The target was the CRISPR-associated protein Cas2 from Spirochaetales: MFVSIALDPGSEERARELSNLLAQYGFEKIQRGLWESAIVSPATLSRVKRDLDRATDAFDRIRIYQFPLEGTLVLSTLKDKKWRRLVARGGQEKTISVQTTRIVKRK

The starting design was a 72-residue minibinder: MTEENKRSFREVLLAFLAKTQNAQRVAEENGATDETEVEFYLDAGGESEPVIMTYGMVKYFRRVARMFLAQL

The predicted pose of the binder on its target:
Amino acid sequence: MFVSIALDPGSEERARELSNLLAQYGFEKIQRGLWESAIVSPATLSRVKRDLDRATDAFDRIRIYQFPLEGTLVLSTLKDKKWRRLVARGGQEKTISVQTTRIVKRK
Amino acid sequence: MTEENKRSFREVLLAFLAKTQNAQRVAEENGATDETEVEFYLDAGGESEPVIMTYGMVKYFRRVARMFLAQL
């Protein structure tokens, strides 16, 4: 499967540690905080998620985007040391989301 | 991949492009840099939390989605 990983590290030291970890798994840096691999097994992804959790604290955030999984897009977010999962599926959509877009003022 | 799974995935990619087109437009209208965060919804299937991406990530994921769509 194709996997992209977005890193939001809490410090420069953490950024280096997470970058080294992803490089060891064969991920390629595409831009600052964004890594990808086109060849990731489910078992490898599970190991990556475990190692990322172990290497992070509450000041770090990570998002994992999985393409394609049986006609779905899967997003996994690590925040506050907890994984949350979103699955986008073809077919029925209940909400028109274009009206909820906003700029996030965080910095 | 089955023909049914291809059709389903095409729908996901087209919906993703439609949703991210608005996110891209809003970011551009506000003079976003690649580091500017945009909040929008991708999910219709049970999760209510918004997706937050930087403008740089929106552009990247739109390129990825178009790449997969071209292969179907």

The site spanned the target's strands and its C-terminal tail. The binder's two helices covered a largely hydrophobic patch around target Phe2, Tyr65, Phe67 and Leu73, while its first strand paired with the tail at Arg102 and Val104. I'll spell out binder residues and keep three-letter names for the target's. All structures and effects on binding here were a model's predictions, presumably reasonable but never measured.

Round one changed phenylalanine 40 to tryptophan, tyrosine 41 to lysine and valine 51 to arginine. The first had rested on target Thr101, while the others grazed Thr100, Tyr65 and Leu75. If tested, this variant was expected to fall behind the starting design. It had no reliable placement, perhaps because charge was unwelcome near Leu75.

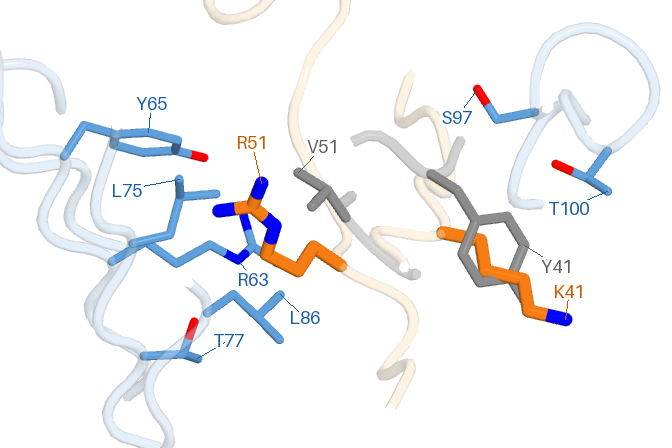
Valine 51 to arginine and tyrosine 41 to lysine, overlaid on the earlier pose, with old side chains gray, new ones orange and target residues, including Tyr65, Leu75 and Thr100, blue. Dashes in these pictures mark polar contacts in a single prediction; some don't hold up in repeat predictions, and the text doesn't count them.

Round two took glutamate 37 to isoleucine, phenylalanine 40 to tyrosine and glutamate 47 to aspartate. The first two had met the Val104 backbone and Thr101, respectively. With these mutations, predicted association seemed to deteriorate. No dependable pose emerged to explain why.

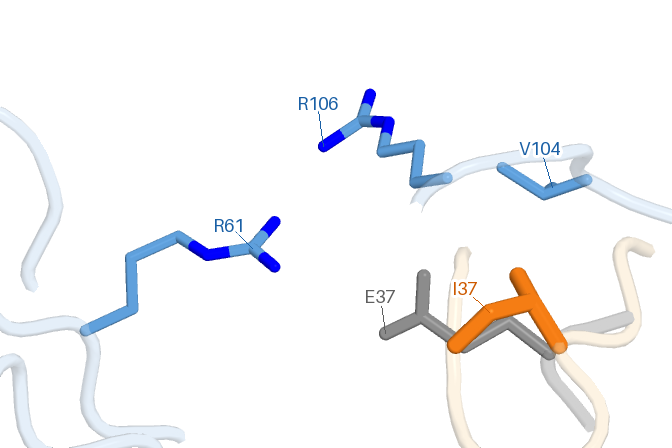
Glutamate 37 to isoleucine on the earlier pose, near target Val104 and Arg106.

Round three changed asparagine 22 to methionine, tyrosine 60 to serine and phenylalanine 61 to alanine. The asparagine had hydrogen-bonded to Thr101 and the tyrosine to Ser4 and Glu36, while the phenylalanine lay against Tyr65 and Phe67. Together, the mutations loosened modelled binding. The pose became uncertain, plausibly because small side chains could not replace two rings.

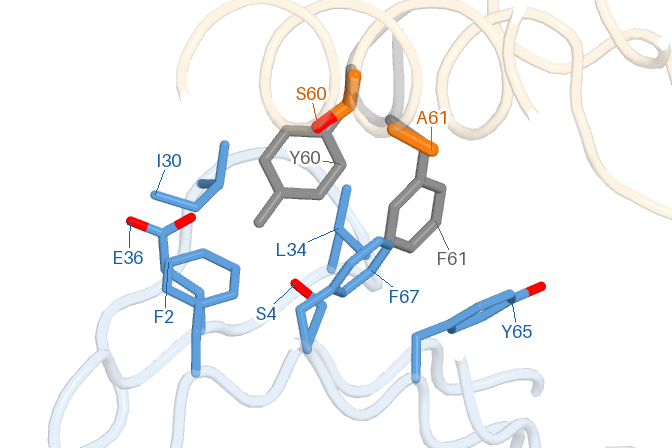
Tyrosine 60 to serine and phenylalanine 61 to alanine on the earlier pose, near target Ser4, Glu36 and Tyr65.

Round four took asparagine 22 to aspartate, alanine 65 to isoleucine and phenylalanine 68 to leucine. The asparagine had bonded to Thr101, and the ring had covered Phe2, Phe67 and Pro68. The variant was predicted to come out far ahead and became the working design, the base for further mutations. Aspartate kept the bond, isoleucine made no lasting contact, and leucine retained only Phe67. Binder phenylalanine 16, methionine 57 and methionine 67 gained contacts, suggesting that the helices had settled better.

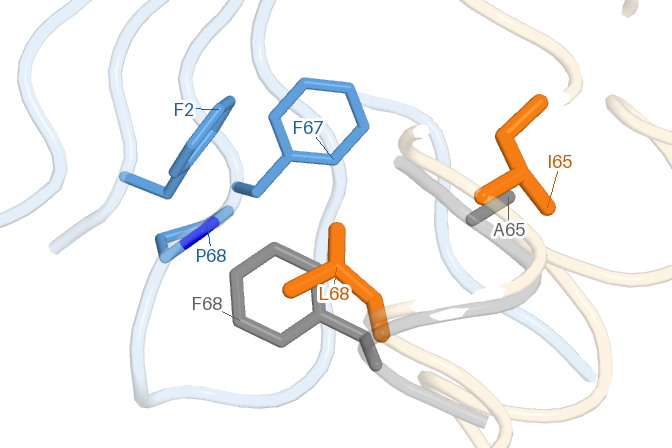
Phenylalanine 68 to leucine and alanine 65 to isoleucine, with target Phe2, Phe67 and Pro68.

Round five changed leucine 13 to phenylalanine, glutamate 39 to alanine and glutamate 47 to lysine. The leucine had touched Phe67, and glutamate 39 had held Arg102 through its backbone and a salt bridge. Computed association deteriorated sharply. No clear pose remained, possibly reflecting the lost charge pair.

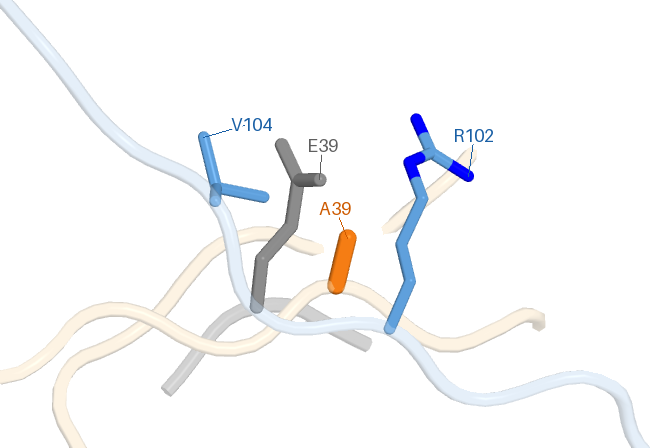
Glutamate 39 to alanine, with target Arg102 and Val104.

Round six took asparagine 5 to glycine, leucine 13 to tyrosine and lysine 19 to leucine. The asparagine had met Glu70 and Gly71, and leucine 13 had met Phe67. Engineered into the working design, these greatly loosened predicted binding. Tyrosine kept Phe67 and the new leucine reached Val98, but binder phenylalanine 9 lost Phe67 and valine 12 lost Leu73. The larger ring may have displaced its neighbours.

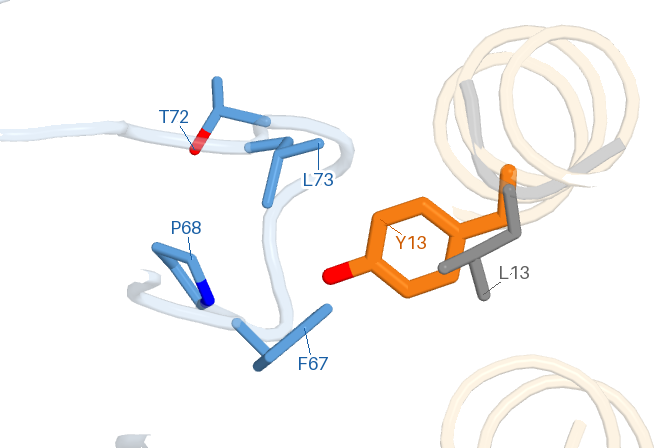
Leucine 13 to tyrosine, with target Phe67 and Leu73.

Round seven changed aspartate 22 to arginine, leucine 42 to isoleucine and aspartate 43 to glutamate. These had respectively bonded to Thr101, rested on Leu75, and brushed Ala88 and Thr95. In a test, the variant would be expected to trail far behind. Glutamate bonded to Ser97, but arginine scarcely reached Thr101 and isoleucine switched to Leu86, apparently a poor trade.

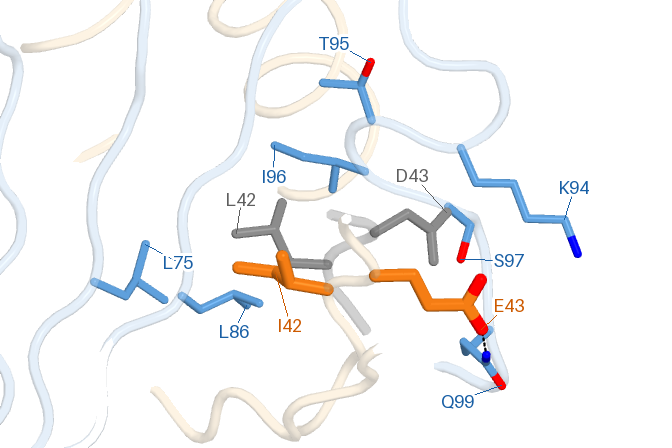
Aspartate 43 to glutamate and leucine 42 to isoleucine, with target Leu75, Leu86 and Ser97.

Round eight took phenylalanine 16 to isoleucine, alanine 44 to glycine and phenylalanine 61 to glycine. Both rings had pressed on Tyr65 and Phe67, and the alanine on Leu86 and Ala88. Modelled association worsened greatly. The binder found no convincing position, probably because so much hydrophobic surface was gone.

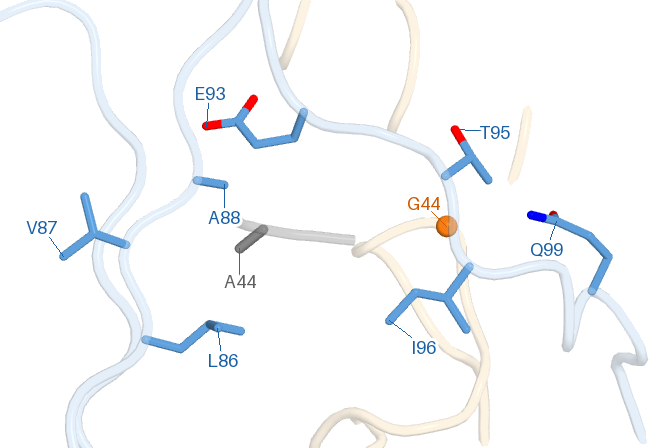
Alanine 44 to glycine on the earlier pose, near target Leu86 and Ala88.

Round nine changed threonine 36 to glutamate, glutamate 47 to arginine and arginine 62 to isoleucine. Only the threonine had a steady partner, Ile103. The mutations tightened predicted binding and were carried forward. Position 36 let go of Ile103, and arginine 47 merely brushed Arg85 and Leu86, so the contacts did not explain the gain.

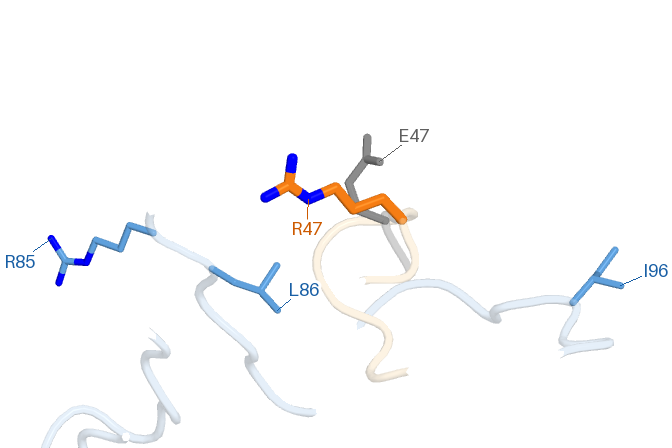
Glutamate 47 to arginine, with target Arg85 and Leu86.

Round ten took alanine 23 to valine, alanine 27 to isoleucine and glycine 45 to asparagine. They had grazed Thr101, Ile103 and Glu93, respectively. The prediction put this variant behind the working design. Asparagine bonded to the Val87 backbone, but binder aspartate 22 lost Thr101 and tyrosine 41 lost its packing against Gln99. Branched side chains may have disturbed the helix beside the tail.

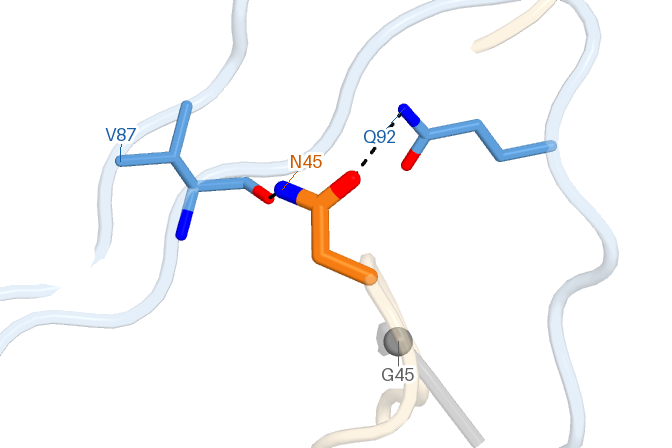
Glycine 45 to asparagine, with target Val87 and Gln92.

Round eleven changed phenylalanine 9 to glycine, threonine 54 to glutamine and tyrosine 60 to isoleucine. The phenylalanine had covered Phe67, Gly71 and Thr72, the threonine had skimmed Gln31, and the tyrosine had bonded to Ser4 and Glu36. Association seemed to deteriorate severely in the model. Placement was unreliable, plausibly for want of both rings and the tyrosine's hydroxyl.

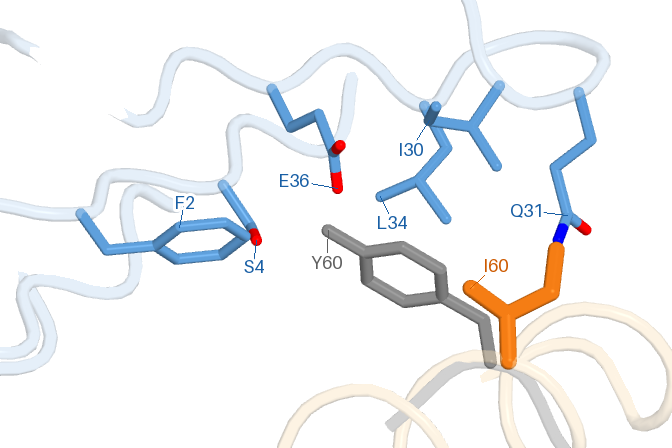
Tyrosine 60 to isoleucine on the earlier pose, near target Ser4, Leu34 and Glu36.

Round twelve took threonine 20 to valine, isoleucine 52 to valine and alanine 70 to serine. Only the isoleucine had reached the target, lightly, at Arg63 and Val104. These mutations tightened computed binding and joined the working design. Their own contacts were unchanged, while binder aspartate 43 gained Ile96, so the benefit was presumably indirect.

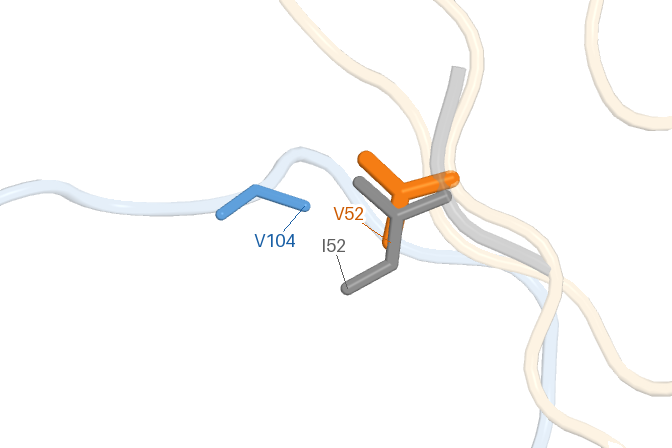
Isoleucine 52 to valine, with target Val104.

Round thirteen changed tyrosine 41 to glutamate, phenylalanine 61 to valine and valine 64 to proline. The tyrosine had bonded to Gln99, and the others had together covered Phe2, Ser4, Tyr65 and Phe67. This variant was expected to finish far behind. It lacked a trustworthy pose, perhaps because proline disrupted a helix that had also lost a ring.

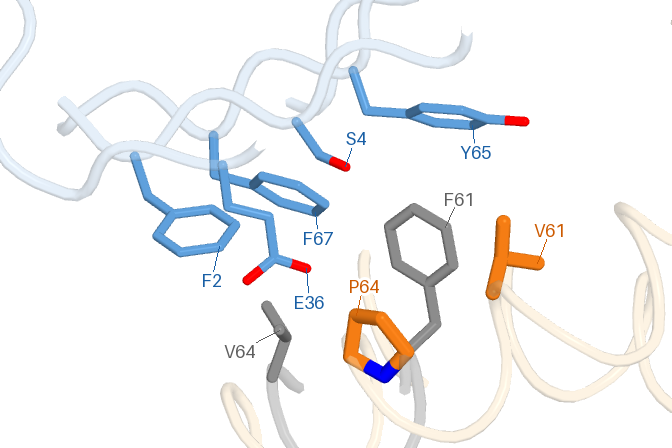
Phenylalanine 61 to valine and valine 64 to proline, with target Phe2, Tyr65 and Phe67.

Round fourteen took phenylalanine 9 to leucine, phenylalanine 16 to tryptophan and phenylalanine 61 to leucine. All three rings had converged on Phe67. Predicted association fell steeply. Leucine 9 moved to Pro68, tryptophan kept only Leu73, and leucine 61 held Tyr65 and Phe67 but lost Ser4. Shape seemed to matter as well as hydrophobicity.

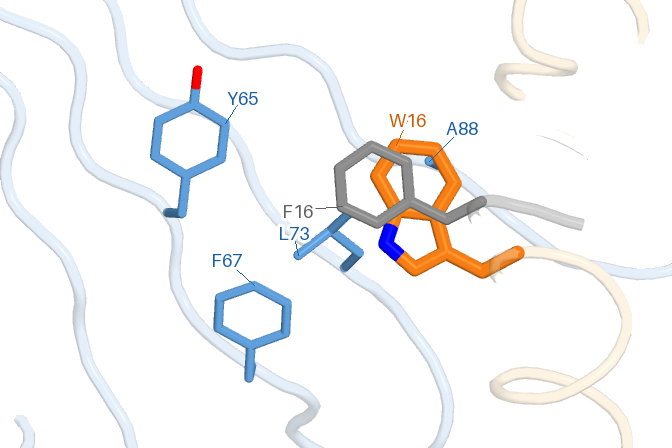
Phenylalanine 16 to tryptophan, with target Tyr65, Phe67 and Leu73.

Round fifteen changed aspartate 22 to tyrosine, alanine 27 to asparagine and glutamate 37 to tyrosine. These had respectively bonded to Thr101, brushed Ile103 and paired with Val104. The mutations loosened modelled binding. Tyrosine 37 added Arg106, but tyrosine 22 touched Thr101 without bonding, and binder valine 26 and asparagine 30 lost Ile103. Added bulk may have pushed the tail off the helix.

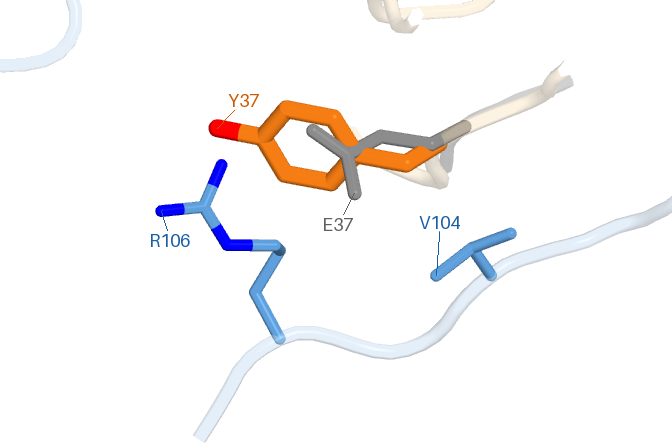
Glutamate 37 to tyrosine, with target Val104 and Arg106.

Round sixteen took asparagine 5 to tryptophan, glutamate 11 to histidine and glycine 56 to alanine. The asparagine had touched Glu70, while the others bonded to Gly91 and Gln31, respectively. If tested, the variant was predicted to lag far behind. Tryptophan bonded to the Leu69 backbone, but both earlier hydrogen bonds vanished, which may have outweighed that gain.

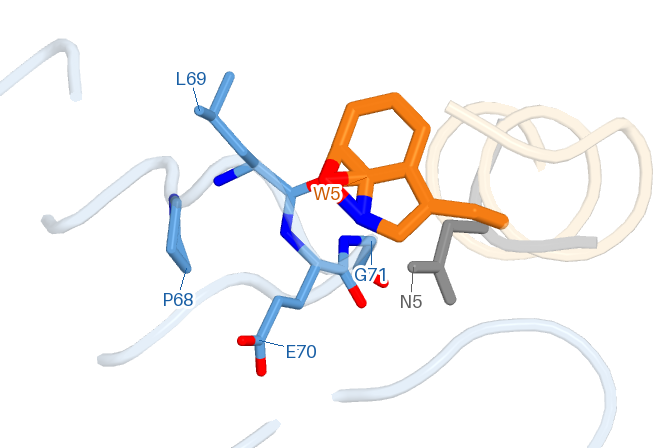
Asparagine 5 to tryptophan, with target Leu69 and Glu70.

Round seventeen changed glycine 45 to tryptophan, proline 50 to phenylalanine and valine 64 to glutamine. The glycine had skimmed Val87 and Glu93, the proline's backbone had bonded to Arg63, and the valine had sat against Phe2 and Phe67. Computed association deteriorated greatly. Tryptophan reached Ala88 and Gln92 and the backbone bond survived, but glutamine only grazed Phe2 and Glu36, probably suiting the aromatic patch poorly.

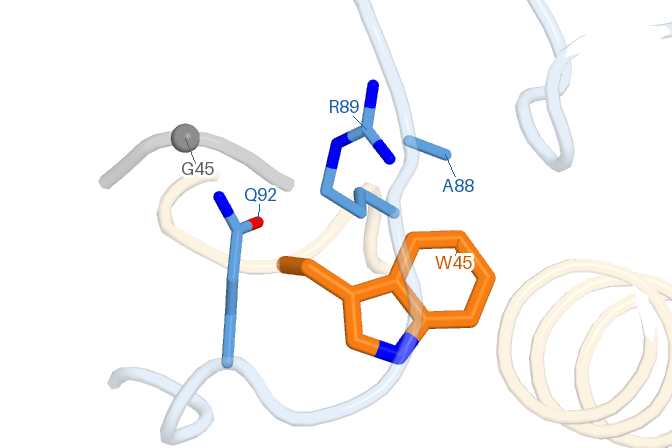
Glycine 45 to tryptophan, with the old binder overlaid on the new pose, near target Ala88 and Gln92.

Round eighteen took tyrosine 41 to phenylalanine, aspartate 43 to glutamate and valine 51 to isoleucine. The first two had bonded to Gln99 and Ser97, while the valine brushed Arg63, Tyr65 and Leu75. The mutations roughly preserved predicted binding and were not kept. Both bonds disappeared, but phenylalanine still lay on Gln99 and isoleucine settled against Leu75, perhaps compensating.

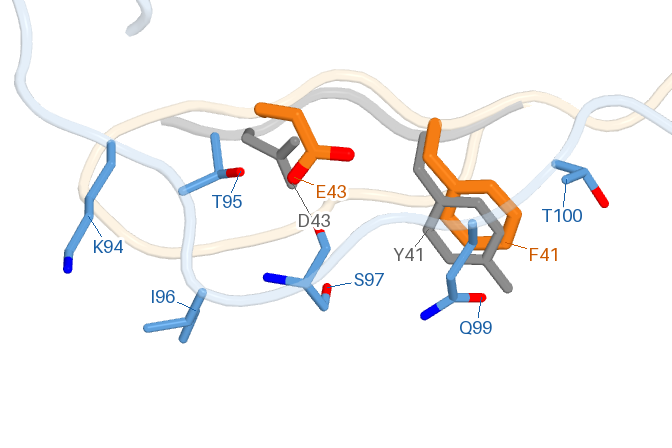
Aspartate 43 to glutamate and tyrosine 41 to phenylalanine, with target Ser97 and Gln99.

Round nineteen changed valine 12 to alanine, glutamate 39 to alanine and serine 48 to threonine. The valine had contacted Leu73, Ala88 and Arg89, the glutamate Arg102, and the serine Ile96. This variant was expected to come out far behind. Both alanines made only glancing contacts and threonine had no steady partner, suggesting that the lost packing and salt bridge were costly.

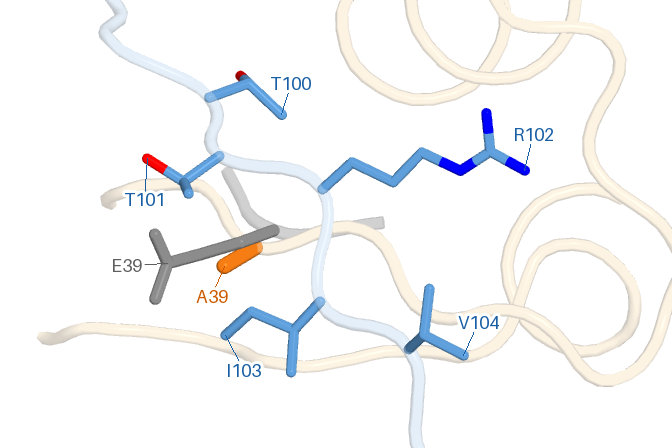
Glutamate 39 to alanine, with target Thr101, Arg102 and Ile103.

The best design combined rounds four, nine and twelve, and was predicted to bind far better than the starting one: MTEENKRSFREVLLAFLAKVQDAQRVAEENGATDEEEVEFYLDAGGRSEPVVMTYGMVKYFIRVIRMLLSQL

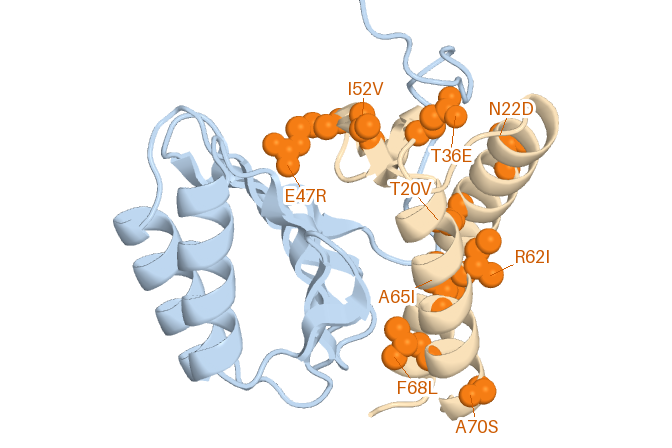
The final complex, with the target pale blue, the binder pale orange and side chains that differ from the start as orange spheres.

So what did this target want? Mutations always came in groups, so no single one earned the credit or blame. The predictions favored binder phenylalanines at 9, 16 and 61 around target Phe67, supported by leucines at 13 and 68 and valines at 12 and 64. They also favored tyrosine at 60, whose ring and hydroxyl suited the mixed surface of Leu34, Ser4 and Glu36. Along the tail, they favored backbone pairing at binder positions 37 and 39, a glutamate at 39 facing Arg102, and a small hydrogen-bonding residue at 22 facing Thr101.

The predicted gains came mostly from mutations around the edges of this interface. The things to avoid were shrinking or reshaping the central rings, removing the salt bridge to Arg102, putting proline or a polar side chain at 64, and crowding the first helix where the target's tail lay against it.